Interviewer: The target is the XisI protein from Bacteroidota: MEKIEKYQNIIIEWLEAFAKRSKLANMPNVENKVIVDKKNGSFQLLRIGWEGDRYVFSVVFHFDIKNGKVWFQRNITEYDVVDDLIEMGIPPSDIVLGFQPPYARKYTGLAVA

The starting design is a 76-residue minibinder: SLPPLNFEEIAKVFEKYDDEIAILSEKLAAAEDEASESGDPEAKEEAYRLSDEISELKIQKKSLARFVAKRLKRLQ

The two are predicted to dock like this:
Amino acid sequence: MEKIEKYQNIIIEWLEAFAKRSKLANMPNVENKVIVDKKNGSFQLLRIGWEGDRYVFSVVFHFDIKNGKVWFQRNITEYDVVDDLIEMGIPPSDIVLGFQPPYARKYTGLAVA
Amino acid sequence: SLPPLNFEEIAKVFEKYDDEIAILSEKLAAAEDEASESGDPEAKEEAYRLSDEISELKIQKKSLARFVAKRLKRLQ
């Protein structure tokens, strides 16, 4: 319980910090929204709104807590999120790149499941 | 402990990414041509969806490449 709560708090803190620093002044109609579900262990950042004439509704990051590990399920940015999470205290052995196919995960140096 | 790096298997993983990107890129080109010719909003929406899927695959490929590179540096 303590480990899982620690990982959840790190993920939430990271997502909130990213949402705040990534807000662009010239995009007033786009909202960065952090979704937190501690009960089911799921966390994500949504980008919602309008970039000019284009409607945006996108899951930028998604994380699940599964079997005591952090599953990084989606990243549509070029930002190296995992390095930040490790620096904040989540060991590489407890991070799974869920968006990588299972046969590729053994090459990451992170957890495979 | 980490399994040893198999460069032939790793190359095949990256080839699979490249093959899928190539297939989707051909579909994107077709959808863009249809959207340009017809003005059909459905064809334009399909083009956006394909472009986003390609971009996401490229990000996934780059992520794997970064972790493989980090492992190679540690073996040196």

How does it sit?

Designer: The binder's first helix lies against target Tyr103 and Tyr107. Its second forms salt bridges with target Arg54, Arg74, Glu78, Asp80 and Asp83, and covers nonpolar surface around Ile76, Phe99 and Ala104. Every structure and outcome here is a computed prediction, not a laboratory measurement.

Interviewer: Would p.Lys16Glu with p.Tyr48Trp make the binder better? Its Lys16 rests on target Tyr103, and its Tyr48 on target Arg54.

Designer: Probably, yes, and this mutant becomes the working design. Binder Glu16 hydrogen-bonds to target Tyr103, while Trp48 offers the arginine a broader ring. Either could explain the gain.

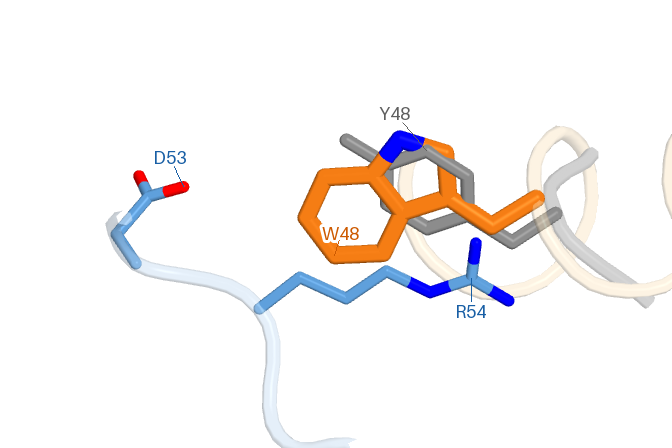
Close-up of p.Tyr48Trp, with the old side chain gray, the new one orange, and target Asp53 and Arg54 blue. Only one of the repeated predictions is pictured each time, with dashes for its possible hydrogen bonds; the text goes by what most predictions agree on, which may be fewer bonds.

Interviewer: Binder Ser63 grazes target Leu97, Phe99 and Gln100, and binder Arg71 hydrogen-bonds to the backbone of target Lys106. Does p.Ser63Gly with p.Arg71Glu retain, exceed or fall short of the working design's binding?

Designer: It is predicted to fall short. Binder Gly63 has no lasting contact, and Glu71 trades the hydrogen bond for packing on target Tyr107. Glycine may loosen the helix, though the charge reversal could also matter.

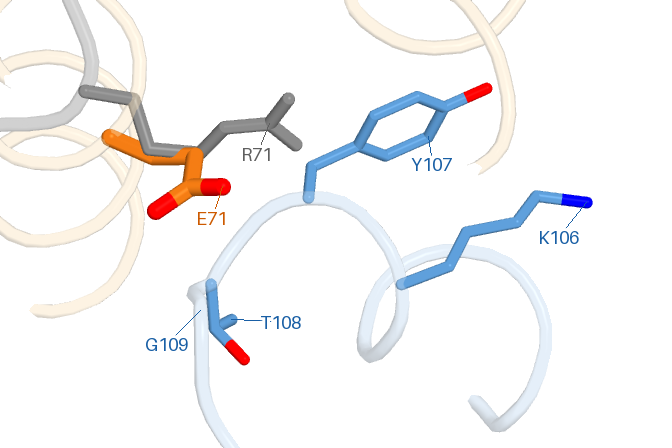
The p.Arg71Glu site with target Lys106, Tyr107, Thr108 and Gly109.

Interviewer: Is p.Ile10Leu with p.Glu56Gln an upgrade or a downgrade? Binder Ile10 touches target Tyr107, while binder Glu56 pairs with target Arg74 and leans on Ile76.

Designer: A predicted downgrade. Both positions keep their packing, but the salt bridge to target Arg74 becomes a hydrogen bond. Glutamine has glutamate's shape without its charge, so weaker attraction is a likely cause.

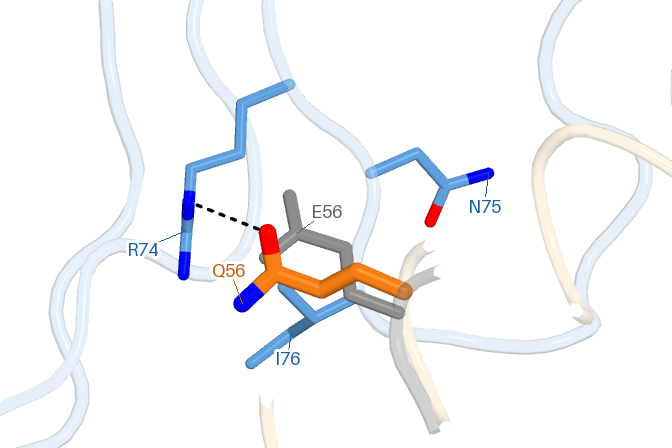
The p.Glu56Gln site with target Arg74, Asn75 and Ile76.

Interviewer: I'm curious whether p.Trp48Asp with p.Leu64Thr holds the target more firmly. Binder Trp48 lies on target Arg54, and binder Leu64 on target Gln100.

Designer: No, far less firmly, by prediction. No reliable pose emerges, so contacts cannot explain it. Swapping large hydrophobic side chains for small polar ones may cost packing.

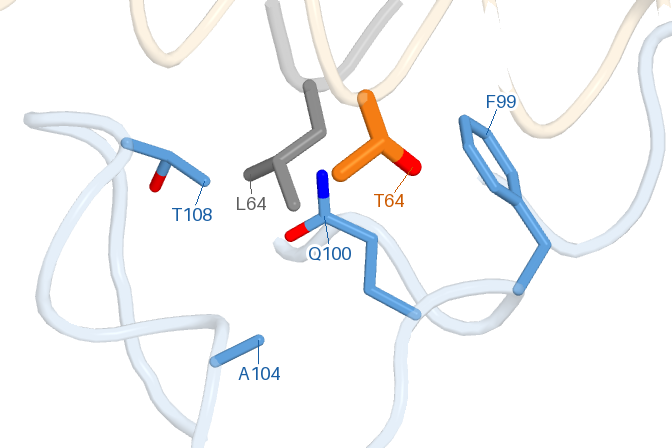
The p.Leu64Thr site with target Phe99, Gln100, Ala104 and Thr108.

Interviewer: Does binding rise after p.Lys62Asn with p.Leu64Thr? Binder Lys62 forms a salt bridge with target Glu78, and binder Leu64 meets target Gln100.

Designer: No, predicted binding falls sharply. Binder Asn62 only brushes the glutamate. Binder Thr64 hydrogen-bonds to target Gln100, but binder Tyr17 and Gln60 lose their own bonds to it. The new bond may not repay those losses and the missing salt bridge.

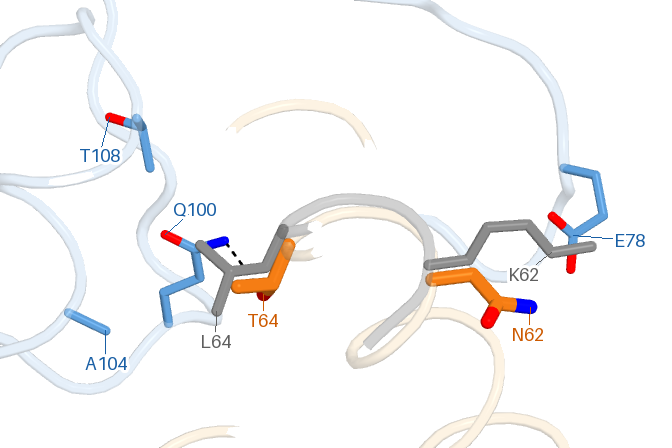
The p.Leu64Thr and p.Lys62Asn sites with target Glu78, Gln100, Ala104 and Thr108.

Interviewer: Binder Glu9 pairs with target Lys106 and hydrogen-bonds to Tyr107. Binder Phe67 covers target Val82, Leu97, Thr108 and Leu110. Would p.Glu9Ala with p.Phe67Pro improve things?

Designer: Probably not; it looks far worse. Binder Ala9 keeps only packing on target Tyr107, and Pro67 reaches only target Thr108. Binder Lys70 and Arg71 also lose their polar contacts. Proline cannot donate a backbone hydrogen bond, so it may distort that stretch of helix.

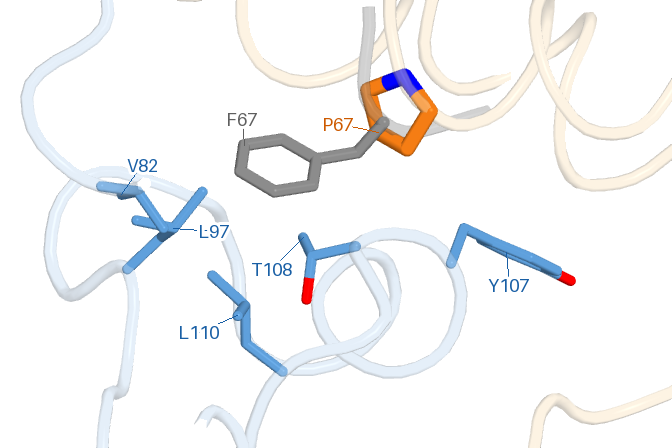
The p.Phe67Pro site with target Val82, Leu97, Tyr107, Thr108 and Leu110.

Interviewer: Does p.Gln60Tyr with p.Phe67Gln retain, exceed or fall short of the working design's binding? Binder Phe67 covers that same patch, while binder Gln60 touches target Phe99 and makes a backbone hydrogen bond with Gln100.

Designer: It is predicted to exceed it, and both mutations are carried forward. Binder Tyr60 keeps those contacts, packs against target Asn75 and hydrogen-bonds to its backbone. Binder Gln67 retains only target Thr108. The tyrosine's reach may outweigh the lost packing, but neither mutation is isolated.

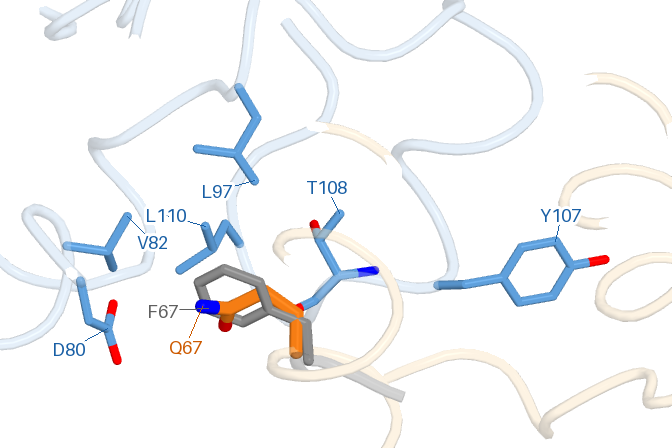
The p.Phe67Gln site with target Asp80, Val82, Leu97, Tyr107, Thr108 and Leu110.

Interviewer: Is p.Lys62Tyr with p.Leu64Thr an upgrade or a downgrade? The existing residues still meet target Glu78 and Gln100, respectively.

Designer: A large predicted downgrade. Binder Tyr62 finds no stable partner, while Thr64 touches and hydrogen-bonds to target Gln100. Every mutant carrying this threonine has fared badly, perhaps because it is short and suits helices poorly, though the lost salt bridge may contribute here.

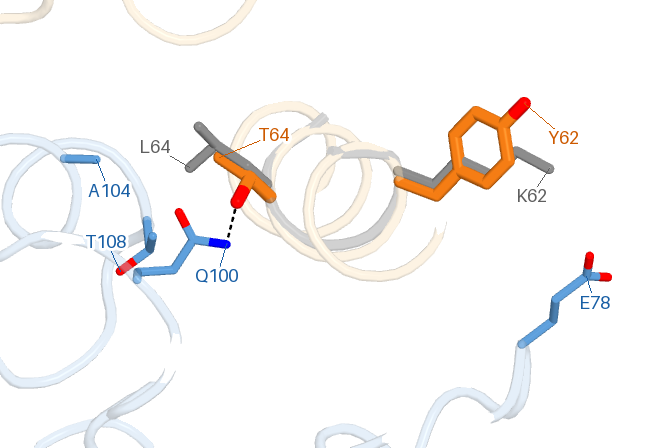
The p.Leu64Thr and p.Lys62Tyr sites with target Glu78, Gln100, Ala104 and Thr108.

Interviewer: Binder Lys44 pairs with target Asp53, and binder Val68 skims target Tyr107. Does p.Lys44Glu with p.Val68Ile leave the target bound more firmly?

Designer: No, about as firmly in the prediction, so neither is kept. The salt bridge disappears, while binder Ile68 and Leu5 settle against target Tyr107. These changes may cancel, or each may matter little.

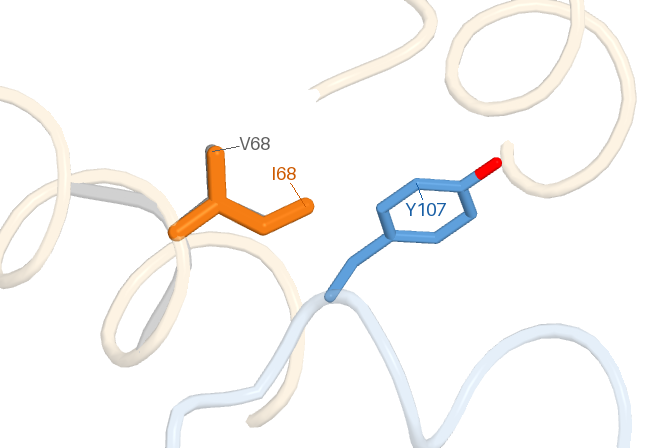
The p.Val68Ile site with target Tyr107.

Interviewer: Does binding rise after p.Ile10Leu with p.Lys70Asn? Binder Ile10 sits on target Tyr107, and binder Lys70 bridges target Asp80 and Asp83.

Designer: No, predicted binding stays flat, and the working design stands. Binder Leu10 packs as before, and Asn70 hardly reaches target Asp83, so those salt bridges seem dispensable. Tolerance of the leucine here also points toward p.Glu56Gln as the trouble in its earlier pairing.

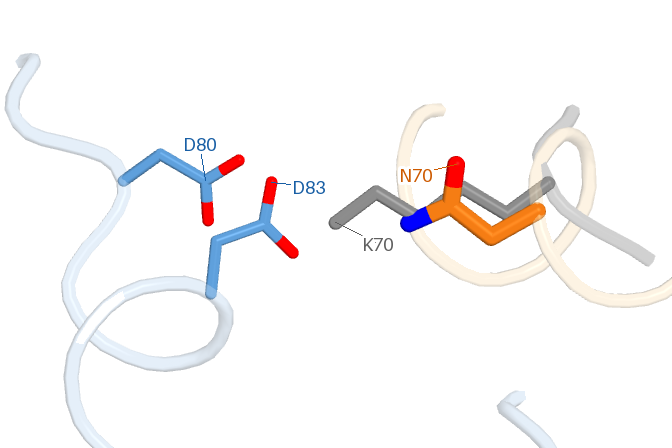
The p.Lys70Asn site with target Asp80 and Asp83.

Interviewer: Would p.Gln67His make the binder better? Its Gln67 rests against target Thr108.

Designer: Probably not; it looks unchanged, so glutamine stays. Binder His67 adds target Val82 and Leu97, while binder Arg71 loses touch with target Gly109. Covering more of this patch apparently brings little net benefit.

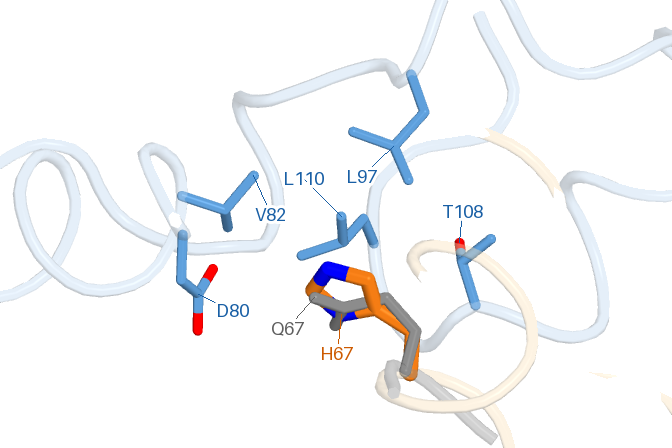
The p.Gln67His site with target Asp80, Val82, Leu97, Thr108 and Leu110.

Interviewer: Binder Leu64 rests against target Gln100. Does p.Leu64Met retain, exceed or fall short of the working design's binding?

Designer: Modelled binding exceeds it, and the mutation joins the working design. Binder Met64 spans target Gln100, Ala104 and Thr108, and binder Gln67 gains a hydrogen bond to that threonine's backbone. This mutation comes alone, so it earns the credit. Methionine's long, flexible chain probably fills space that leucine and threonine cover less well.

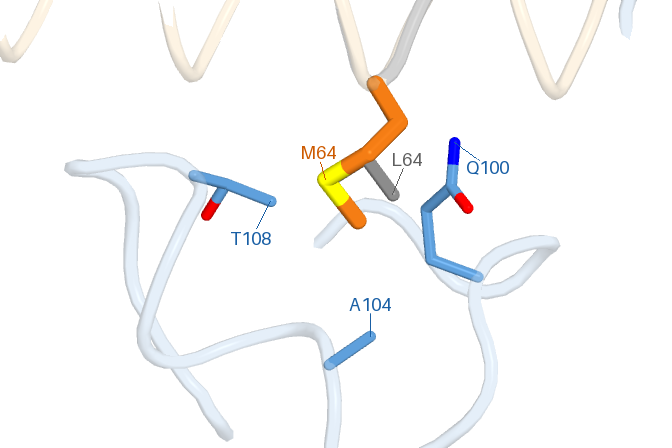
The p.Leu64Met site with target Gln100, Ala104 and Thr108.

Interviewer: Is p.Glu56Gln with p.Tyr60Leu an upgrade or a downgrade? Binder Glu56 engages target Arg74 and Ile76, and binder Tyr60 engages target Asn75, Phe99 and Gln100.

Designer: A steep predicted downgrade. The new residues lose target Arg74 and Asn75 but keep the rest, and binder Ser63 comes off target Phe99. Removing the charge plausibly hurts again, perhaps compounded by the smaller leucine.

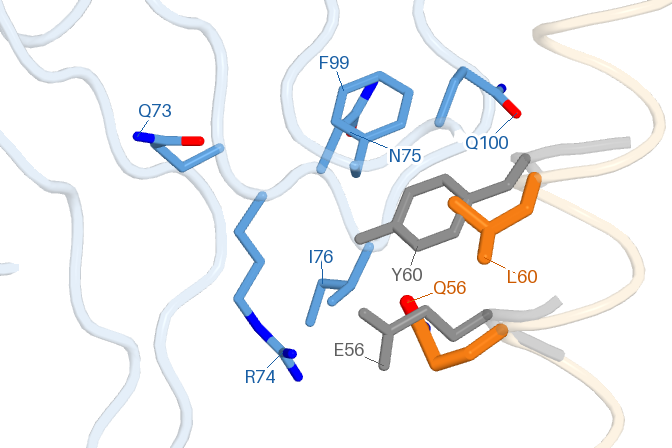
The p.Tyr60Leu and p.Glu56Gln sites with target Arg74, Asn75, Ile76, Phe99 and Gln100.

Interviewer: I wonder whether p.Tyr60Arg with p.Met64Ser grips more firmly. Binder Tyr60 has those same partners, and Met64 lies across target Gln100, Ala104 and Thr108.

Designer: No, the expected grip is much weaker. Binder Arg60 keeps only the backbone hydrogen bond with target Gln100, which binder Ser64 scarcely reaches. Lost packing at either position could be responsible, and serine resembles threonine in being small and polar.

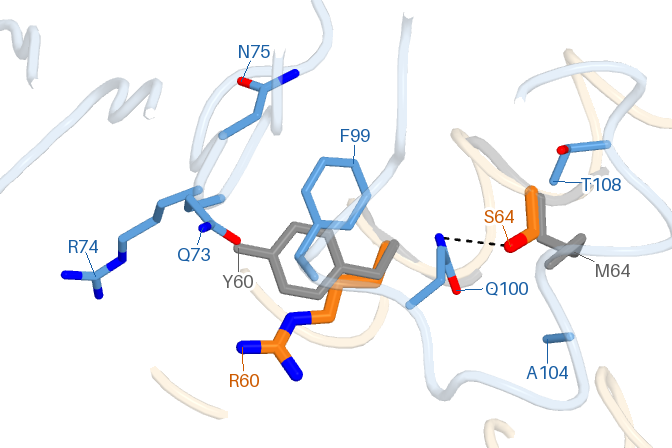
The p.Tyr60Arg and p.Met64Ser sites with target Asn75, Phe99, Gln100, Ala104 and Thr108.

Interviewer: Does binding rise after p.Lys70Val with p.Arg71Ile? Binder Lys70 pairs with target Asp80 and Asp83, and binder Arg71 bonds to the backbone of target Lys106.

Designer: No, computed binding stays level, and neither is kept. Binder Val70 makes no sustained contact, while Ile71 lies against target Tyr107, Thr108 and Gly109. New packing may offset the lost polar contacts, or those may be worth little.

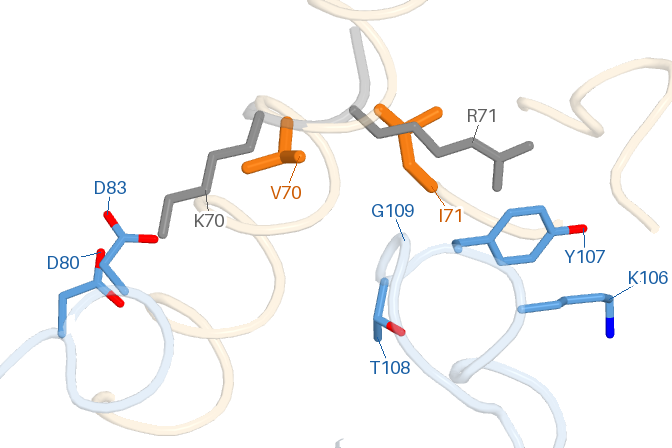
The p.Arg71Ile and p.Lys70Val sites with target Asp80, Asp83 and Lys106 through Gly109.

Interviewer: Would p.Lys44Arg with p.Tyr60Lys improve the binder? Its Lys44 pairs with target Asp53, and its Tyr60 meets target Asn75, Phe99 and Gln100.

Designer: Probably not; it looks much the same and is set aside. Contacts with target Asp53 and Asn75 go, so neither seems essential. Binder Lys60 keeps the backbone bond and still packs against target Phe99, its hydrocarbon stem perhaps standing in for the ring.

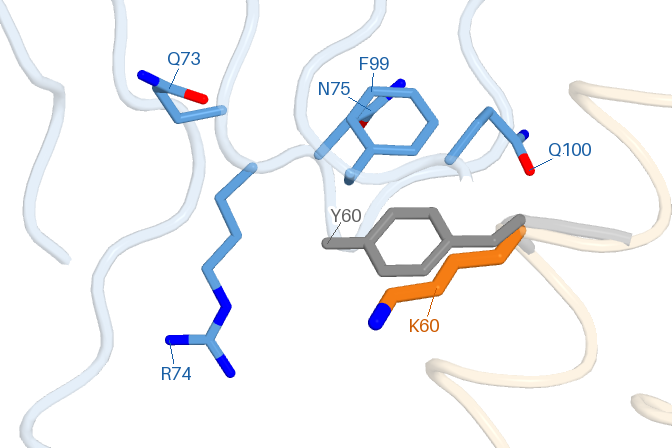
The p.Tyr60Lys site with target Gln73, Arg74, Asn75, Phe99 and Gln100.

Interviewer: Which design is best overall?

Designer: The one carrying p.Lys16Glu, p.Tyr48Trp, p.Gln60Tyr, p.Leu64Met and p.Phe67Gln. It is predicted to be far better than the start, with a confidently modelled interface. Its sequence is: SLPPLNFEEIAKVFEEYDDEIAILSEKLAAAEDEASESGDPEAKEEAWRLSDEISELKIYKKSMARQVAKRLKRLQ

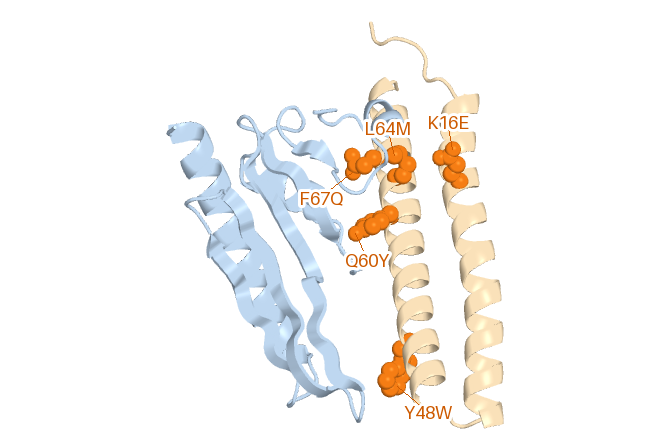
The whole final complex, with the target pale blue, the binder pale orange, and side chains that differ from the start as orange spheres.

Interviewer: What does this target want from a binder?

Designer: The predictions favor an interface carried by the middle of the binder's second helix. The clearest preference is a long, flexible hydrophobic side chain at position 64, against target Gln100, Ala104 and Thr108. Paired mutations suggest an acid at binder position 56 for target Arg74, and a residue at 60 that packs well on target Phe99, with tyrosine serving and lysine tolerated. Binder Glu16 and Trp48 are favored as a pair. Binder Lys62 seems worth keeping opposite target Glu78, although its effect is never separated from that of p.Leu64Thr.

Binder positions 44 and 70 look forgiving despite their salt bridges, and 67 accepts glutamine or histidine. The predictions disfavor designs with a small polar residue at 64, a neutralized 56, or glycine at 63 or proline at 67 within the helix.